Side-chain changes in a minibinder for ATP synthase subunit delta

The target is ATP synthase subunit delta from Hydrogenobaculum sp.

Target sequence: MKVNKELARKLSKKIVFSVPKDKESLSAVSDFLGLLGVLYKKEPKFRDFVLSPFVSNEQKKLFIKSLIQKGNIPKEIEFFVDELIDLNLLRIVGEIKRLFDYESEKILSIYKGKLIFAKEPVKELVDEIIQRVEKVLNRKIEPEISVNEALIGGFELRLSGLVLDTSVRSVLQNLSNKVKSL

Starting binder sequence: SSEEEVAKAEKAEEEIEEKLAKAGPKEFKEAILALADRIERKAKEKGIESKEIDNILANLRRLVNGPDANTELDRFAILINLYRAMRFLRRN

Structure prediction before any mutation:
């Protein structure tokens, strides 16, 4: 089996991206990854099941996805179960958890920030922008609202402690441009 | 020091899980409910008021008292919620 740090890093980021960005959801996923590691190392019934050549990969996936549902773990990580089984990643789930926790800690600092407008906004505009941004980011935000008349128009969103990837920045720029055209 | 405290707590959690994995159905239910009660009392002693721990413990009790509690699937789901509750206390 080929295991490398880059695969674990890419997977951990994909999981973090998929999970709702609140503390409770991220903690639930972290705890689930941790428990999978414990079960794989210490529970013969679990380990024998997931390693058995007499159990199809589909059966293994369905069992673990059922655990997610009954454990009240965010359903958004069910895609990871497919990769976990297909790529035989249970042996490194501890490393995946560690990297997930690193990314999760960075993410949790983005619930606050600044939403800066060129002109004093009406409440309805602020609420709509927050709702649309939350949908794009798949997380809740509570920015401080302020005005900076030096802006030509639209709005600027600054999230502390977070570097947004290029695709998210593009979506935010498009939203700001739409506000400018109002 | 923080790494040593985390490692010690993880070892203790693994030992509890190992014991519960070997328990029979009645012994398992009794142990889980007793642990849930202890976790709830400890949270109260710490002054913790949180929907997160309340929801975890509610789900734990629902599963352990449910009709499927003796199935392997539900036993693992119970262990997930127990693990989450214990780690919640460590974080708070």
């Amino acid at each position: 089996m080929k295991v490398n740090k880059e695969l674990a890093r890419k997977l951990s980021k994909k999981i973090v991206f998929s999970v709702p960005k609140d503390k409770e959801s991220l903690s639930a996923v972290s705890d689930f990854l941790g428990l999978l590691g414990v079960l794989y190392k210490k529970e013969p019934k679990f380990r024998d099941f997931v390693l058995s050549p007499f159990v199809s990969n589909e059966q293994k996936k369905l069992f673990i996805k059922s655990l997610i549902q009954k454990g009240n773990i965010p359903k958004e990580i069910e895609f990871f179960v497919d990769e976990l089984i297909d790529l035989n990643l249970l042996r490194i789930v501890g490393e995946i958890k560690r990297l997930f926790d690193y990314e999760s800690e960075k993410i949790l600092s983005i619930y606050k920030g600044k939403l800066i407008f060129a002109k004093e906004p009406v409440k309805e505009l602020v609420d709509e922008i927050i709702q649309r941004v939350e949908k794009v980011l798949n997380r809740k935000i509570e920015p401080e609202i302020s005005v900076n008349e030096a802006l030509i128009g639209g709005f600027e969103l600054r999230l502390s402690g977070l570097v947004l990837d290029t695709s998210v920045r593009s979506v935010l720029q498009n939203l700001s441009n739409k506000v400018k055209s109002l | 020091s923080s790494e040593e405290e985390v490692a010690k707590a993880e070892k203790a959690e693994e030992e509890i899980e190992e014991k519960l994995a070997k328990a029979g159905p009645k012994e398992f239910k009794e142990a889980i409910l007793a642990l849930a009660d202890r976790i709830e009392r400890k949270a109260k002693e710490k002054g913790i008021e949180s929907k997160e721990i309340d929801n975890i413990l509610a789900n734990l009790r629902r599963l352990v008292n449910g009709p499927d509690a003796n199935t392997e699937l539900d036993r693992f789901a119970i262990l997930i919620n127990l693990y989450r509750a214990m780690r919640f206390l460590r974080r708070n």

Every structure and every effect on binding here is a computer prediction about the interface, and none has been measured.

The first candidate makes two changes in the binder's fourth helix, Asp74Gln and Arg84Val. Asp74 forms a salt bridge with target Lys70, while Arg84 lies against target Ala28 and Asp31 and hydrogen-bonds to the backbone of Gly71. The result is expected to be a far weaker binder than the start. It cannot be placed reliably on the target. Losing those polar links is a likely cause, though the blame cannot be divided between the changes.

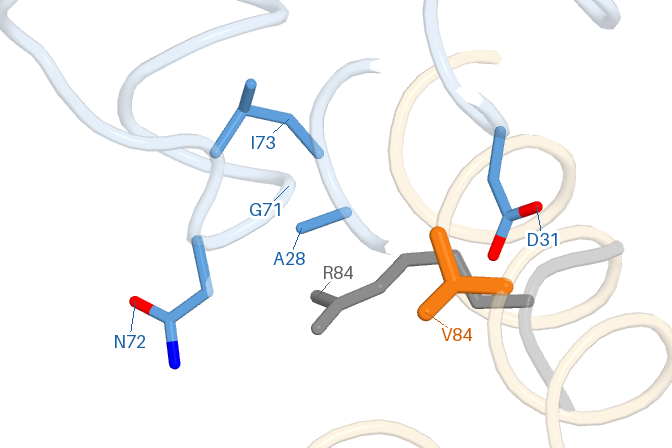
Arg84Val overlaid on the starting pose, with the old side chain gray, the new one orange, and target residues including Ala28, Asp31 and Gly71 blue. Dashes in these pictures mark polar contacts in a single prediction; the text counts only contacts that most of the models share.

Arg84Lys alone keeps the positive charge beside target Asp31. This candidate is expected to be a weaker binder than the start, and its position on the target is uncertain. Charge is apparently not enough: arginine's longer reach and broad, hydrogen-bonding tip probably matter too.

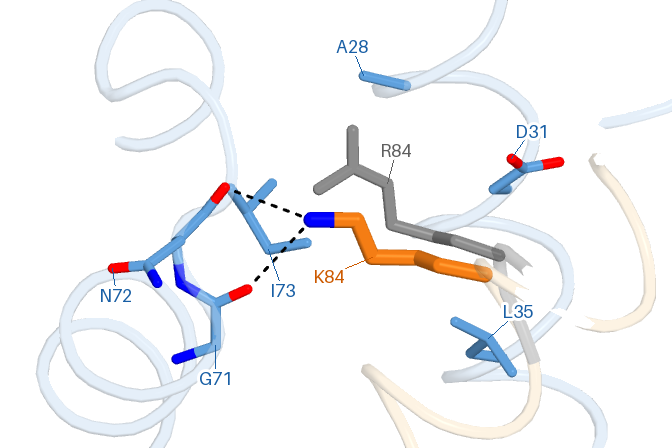
Arg84Lys near target Ala28, Asp31 and Gly71.

In the binder's first helix, Glu17Lys reverses the charge of a residue that only grazes target Leu35 and Val38. Predicted binding stays about the same, so the start remains the best design so far. The lysine forms a salt bridge with target Glu43 and a hydrogen bond to the backbone of Lys42, but these bring no evident benefit.

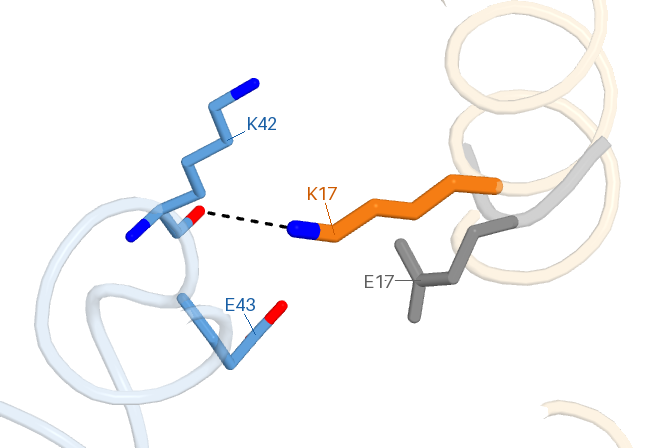
Glu17Lys with target Lys42 and Glu43.

Glu18Asp shortens the next binder residue, which just brushes target Lys42. This candidate is expected to bind about as well as the start and is set aside. The aspartate keeps the negative charge and makes no lasting contact with the target.

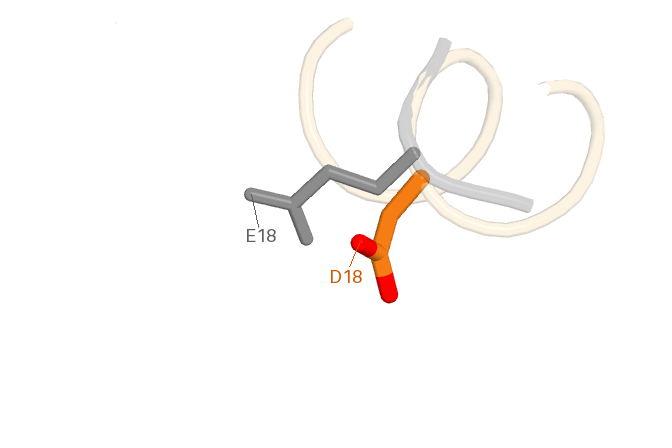
Glu18Asp, with no target residue near enough to show.

Glu18Ala trims that same glutamate near target Lys42 to a methyl group. The expectation is a stronger binder, and this becomes the best design so far. Alanine has no steady partner on the target either, so contacts do not explain the gain. It may help by favoring a helix, or by removing a charge that aspartate retains.

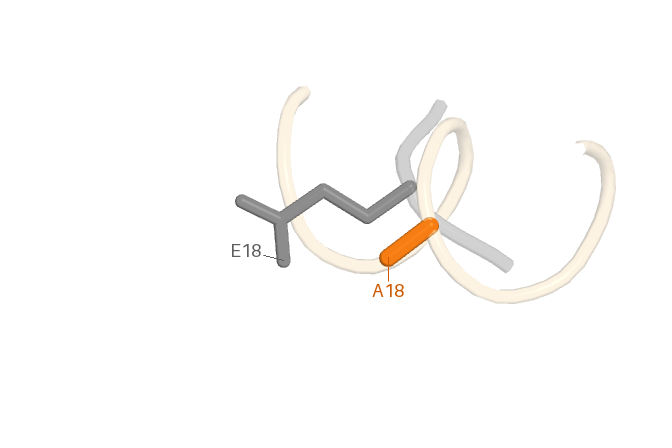
Glu18Ala, with no target residue within drawing range.

Leu73Pro alters a fourth-helix residue that nestles against target Phe63, Ser66, Leu67 and Lys70. Compared with the best design so far, it is expected to be a weaker binder. Proline reaches only Phe63, and binder Glu52 now sits near the like charge of target Glu24. Proline's rigid ring may distort the backbone in this part of the helix.

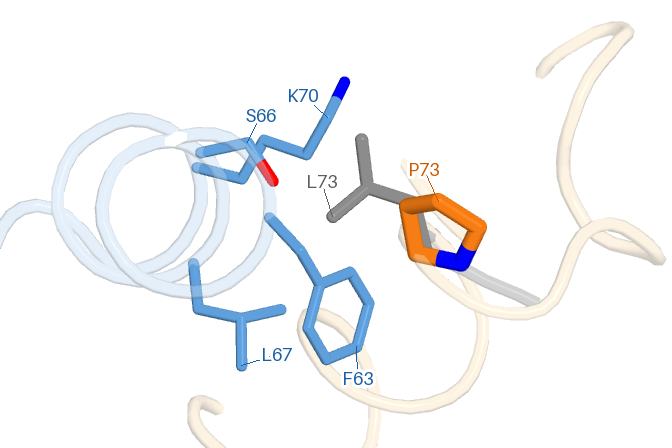
Leu73Pro with target Phe63, Ser66, Leu67 and Lys70.

Phe76Tyr adds a hydroxyl to a binder ring surrounded by target Leu39, Glu43, Phe46, Phe63 and Leu67. Little difference in binding is predicted, and phenylalanine stays. Tyrosine keeps all those neighbors except Glu43, which suggests that the shared aromatic ring does the work in this largely hydrophobic pocket.

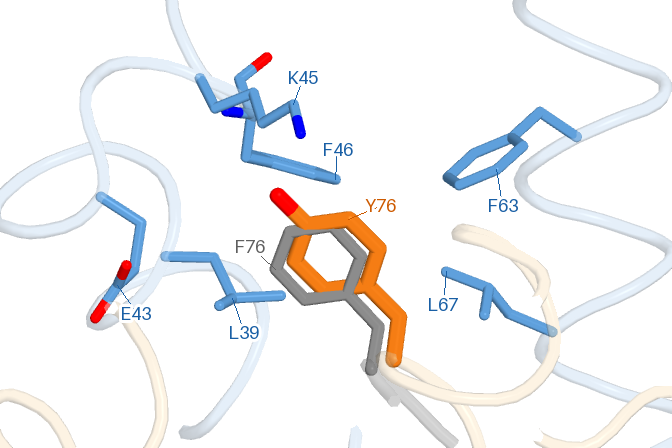
Phe76Tyr among target Leu39, Glu43, Phe46, Phe63 and Leu67.

The next candidate pairs Lys46Tyr with Arg91Glu. Binder Lys46, in the second helix, has no consistent target contact, while Arg91, in the fourth, forms a salt bridge with target Asp31. A far weaker binder is expected, and neither change is kept. No dependable bound arrangement emerges. Turning attraction to Asp31 into repulsion is the likelier cause, although Lys46Tyr could contribute.

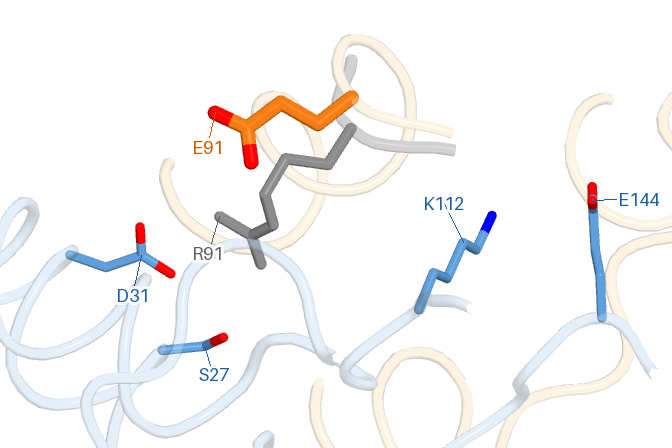
Arg91Glu with target Ser27, Asp31, Lys112 and Glu144.

Ile80Leu moves the branch point of a fourth-helix side chain that rests on target Phe32, Leu35 and Leu67. This is expected to be a stronger binder, so the change joins Glu18Ala in the best design so far. Leucine keeps those contacts and also reaches target Gly71 and Ile73. Its shape seems to fill the hydrophobic site better, even though binder Glu52 again comes near the negative charge of target Glu24.

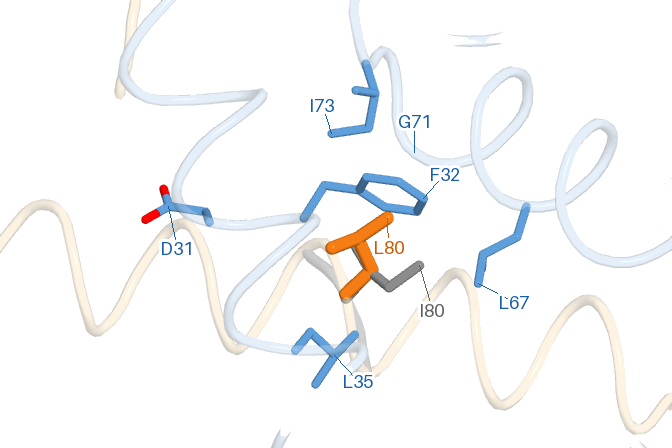
Ile80Leu among target Phe32, Leu35, Leu67, Gly71 and Ile73.

Glu72Leu puts a hydrophobic residue early in the fourth helix, where glutamate forms a salt bridge with target Lys45. The candidate is expected to be a far stronger binder and becomes the best design so far. Leucine lies against both Lys45 and target Phe63. Binder Glu17, Ala18 and Ala21 also settle onto target Leu35, Lys42 and Glu43, respectively. Covering an aromatic ring and lysine's hydrocarbon stem is probably worth more than the salt bridge, and the closer fit of the first helix may add to it.

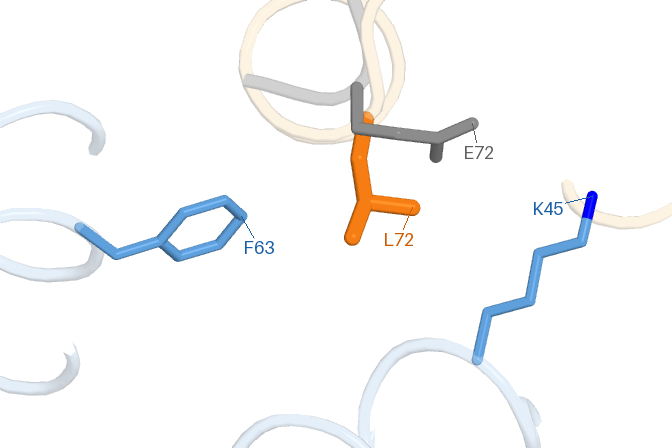
Glu72Leu with target Lys45 and Phe63.

In the third helix, Glu52Trp replaces the glutamate that touches target Glu24 despite their matching charges. The prediction is a weaker binder, so Glu52 stays. Tryptophan still touches Glu24 and removes the charge conflict, leaving the loss unexplained by the contacts.

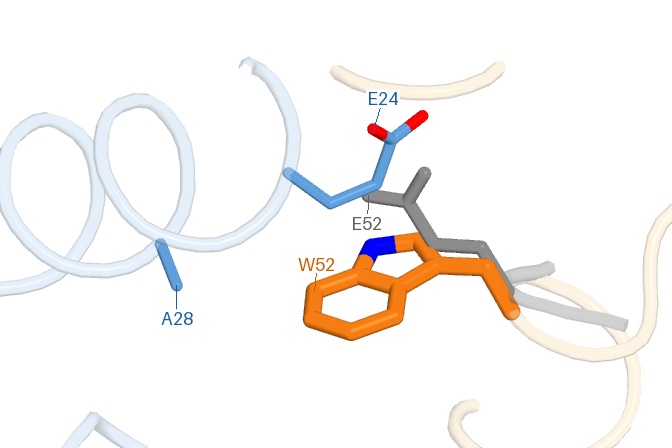
Glu52Trp with target Glu24 and Ala28.

Leu73Tyr introduces a ring where the binder's leucine meets target Phe63, Ser66, Leu67 and Lys70. It too is expected to be a weaker binder and is dropped. Tyrosine retains only Phe63 and Ser66. Binder Leu72 also loses Phe63, and binder Arg87 loses its salt bridge with target Asp31, suggesting that the bulky ring disturbs how the helix sits.

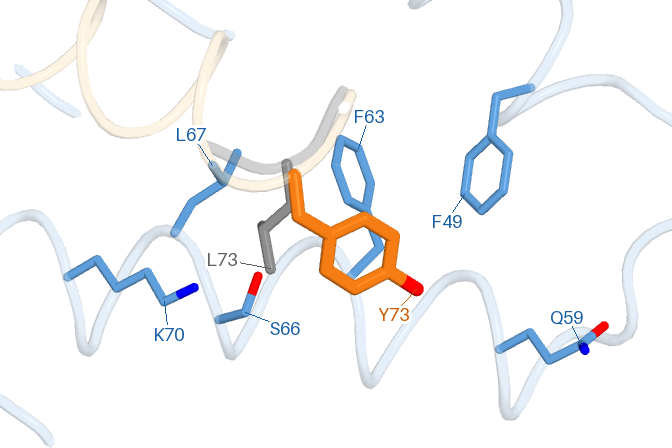
Leu73Tyr near target Phe63, Ser66, Leu67 and Lys70.

Glu17Ile and Arg87Met come together. Binder Glu17 now rests on target Leu35, while Arg87 forms a salt bridge with target Asp31 but lies near the target's positive Lys97. The pair is expected to make a stronger binder, and both are carried forward. Isoleucine covers Leu35 and target Val38, and methionine still touches Asp31 without carrying a charge. Salt bridges also appear from binder Glu14 and Lys22 to target Lys41 and Glu43, respectively. Better hydrophobic packing, less repulsion or both could be responsible.

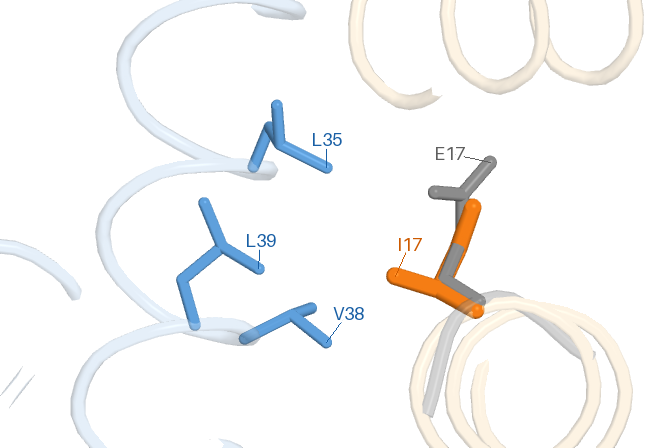
Glu17Ile with target Leu35, Val38 and Leu39.

Leu73Val shrinks the binder side chain facing target Phe63, Ser66, Leu67 and Lys70. Binding is expected to be essentially unchanged, and leucine is retained. Valine touches only Phe63, while binder Phe76 picks up contact with Leu67. Since proline also touches only Phe63, its poorer showing probably reflects backbone effects more than lost packing.

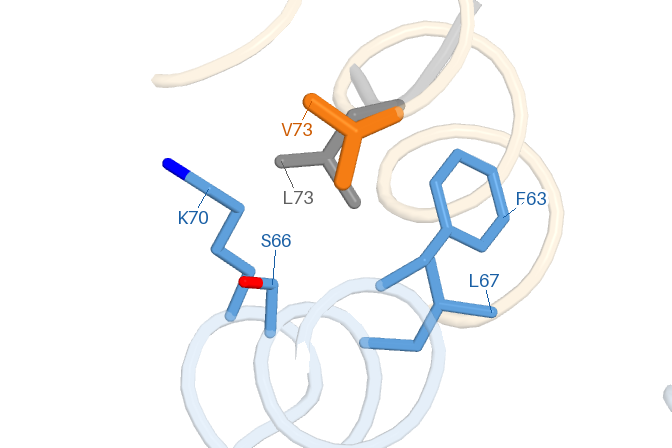
Leu73Val with target Phe63, Ser66, Leu67 and Lys70.

Phe76Tyr returns in the best design so far, where the ring contacts target Leu39, Glu43, Phe46 and Phe63. Again a comparable binder is expected, and the change is not kept. Tyrosine holds these contacts and adds a hydrogen bond to the backbone of Phe46, while binder Leu72 slips off target Lys45. The gain and loss may cancel.

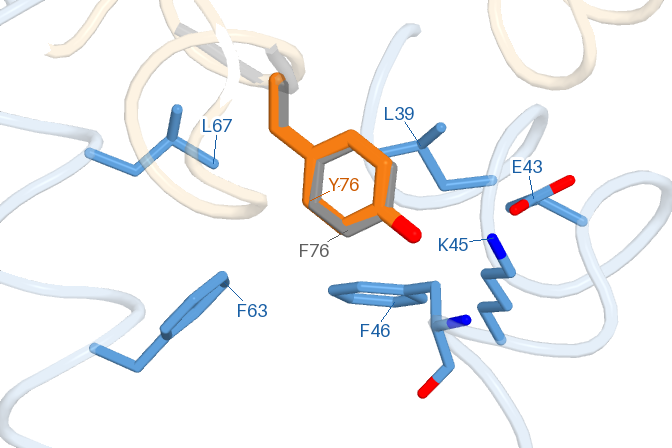
Phe76Tyr among target Leu39, Glu43, Lys45, Phe46 and Phe63.

Ile17Thr places a smaller, more polar residue where the binder's isoleucine covers target Leu35 and Val38. This candidate is expected to be a weaker binder. Threonine keeps only Val38, and the salt bridges from binder Glu14, Glu15 and Lys22 to target Lys41, Lys42 and Glu43 disappear. Isoleucine probably helps seat the first helix, although this does not reveal what Arg87Met contributes.

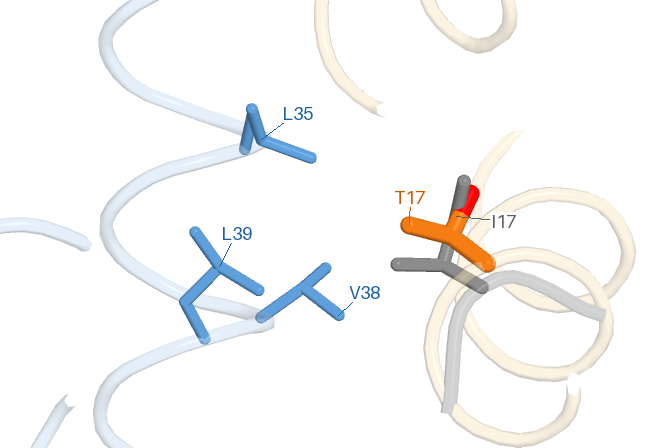
Ile17Thr with target Leu35, Val38 and Leu39.

The best design overall carries Glu17Ile, Glu18Ala, Glu72Leu, Ile80Leu and Arg87Met, and is expected to be a far stronger binder than the start, with a confidently predicted interface.

Final binder sequence: SSEEEVAKAEKAEEEIIAKLAKAGPKEFKEAILALADRIERKAKEKGIESKEIDNILANLRRLVNGPDANTLLDRFAILLNLYRAMMFLRRN

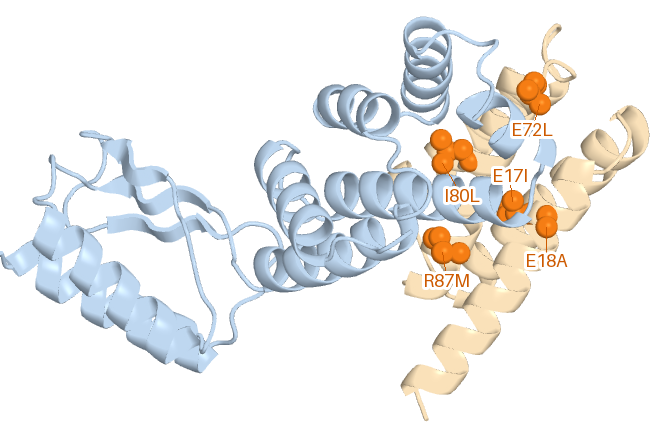
The final complex, with the target pale blue, the binder pale orange and side chains that differ from the start as orange spheres.

For this target, the predictions favor a binder whose fourth helix presents a hydrophobic face. Leucine at binder position 72, against target Lys45 and Phe63, gives the largest predicted gain, and leucine suits position 80 better than isoleucine. Position 76 accepts phenylalanine or tyrosine, and position 73 leucine or valine. On the first helix, the predictions prefer isoleucine at 17, over target Leu35 and Val38, and alanine at 18.

Around that core, they favor arginine at binder position 84, reaching target Asp31 and the backbone of the Gly71 loop. Binder Asp74 and Arg91, paired with target Lys70 and Asp31, also look worth keeping, as does the neutral binder Met87, though each position changes only alongside another. The choices to avoid in the binder are proline or tyrosine at 73, lysine at 84, threonine at 17, tryptophan at 52 and probably a negative charge at 91.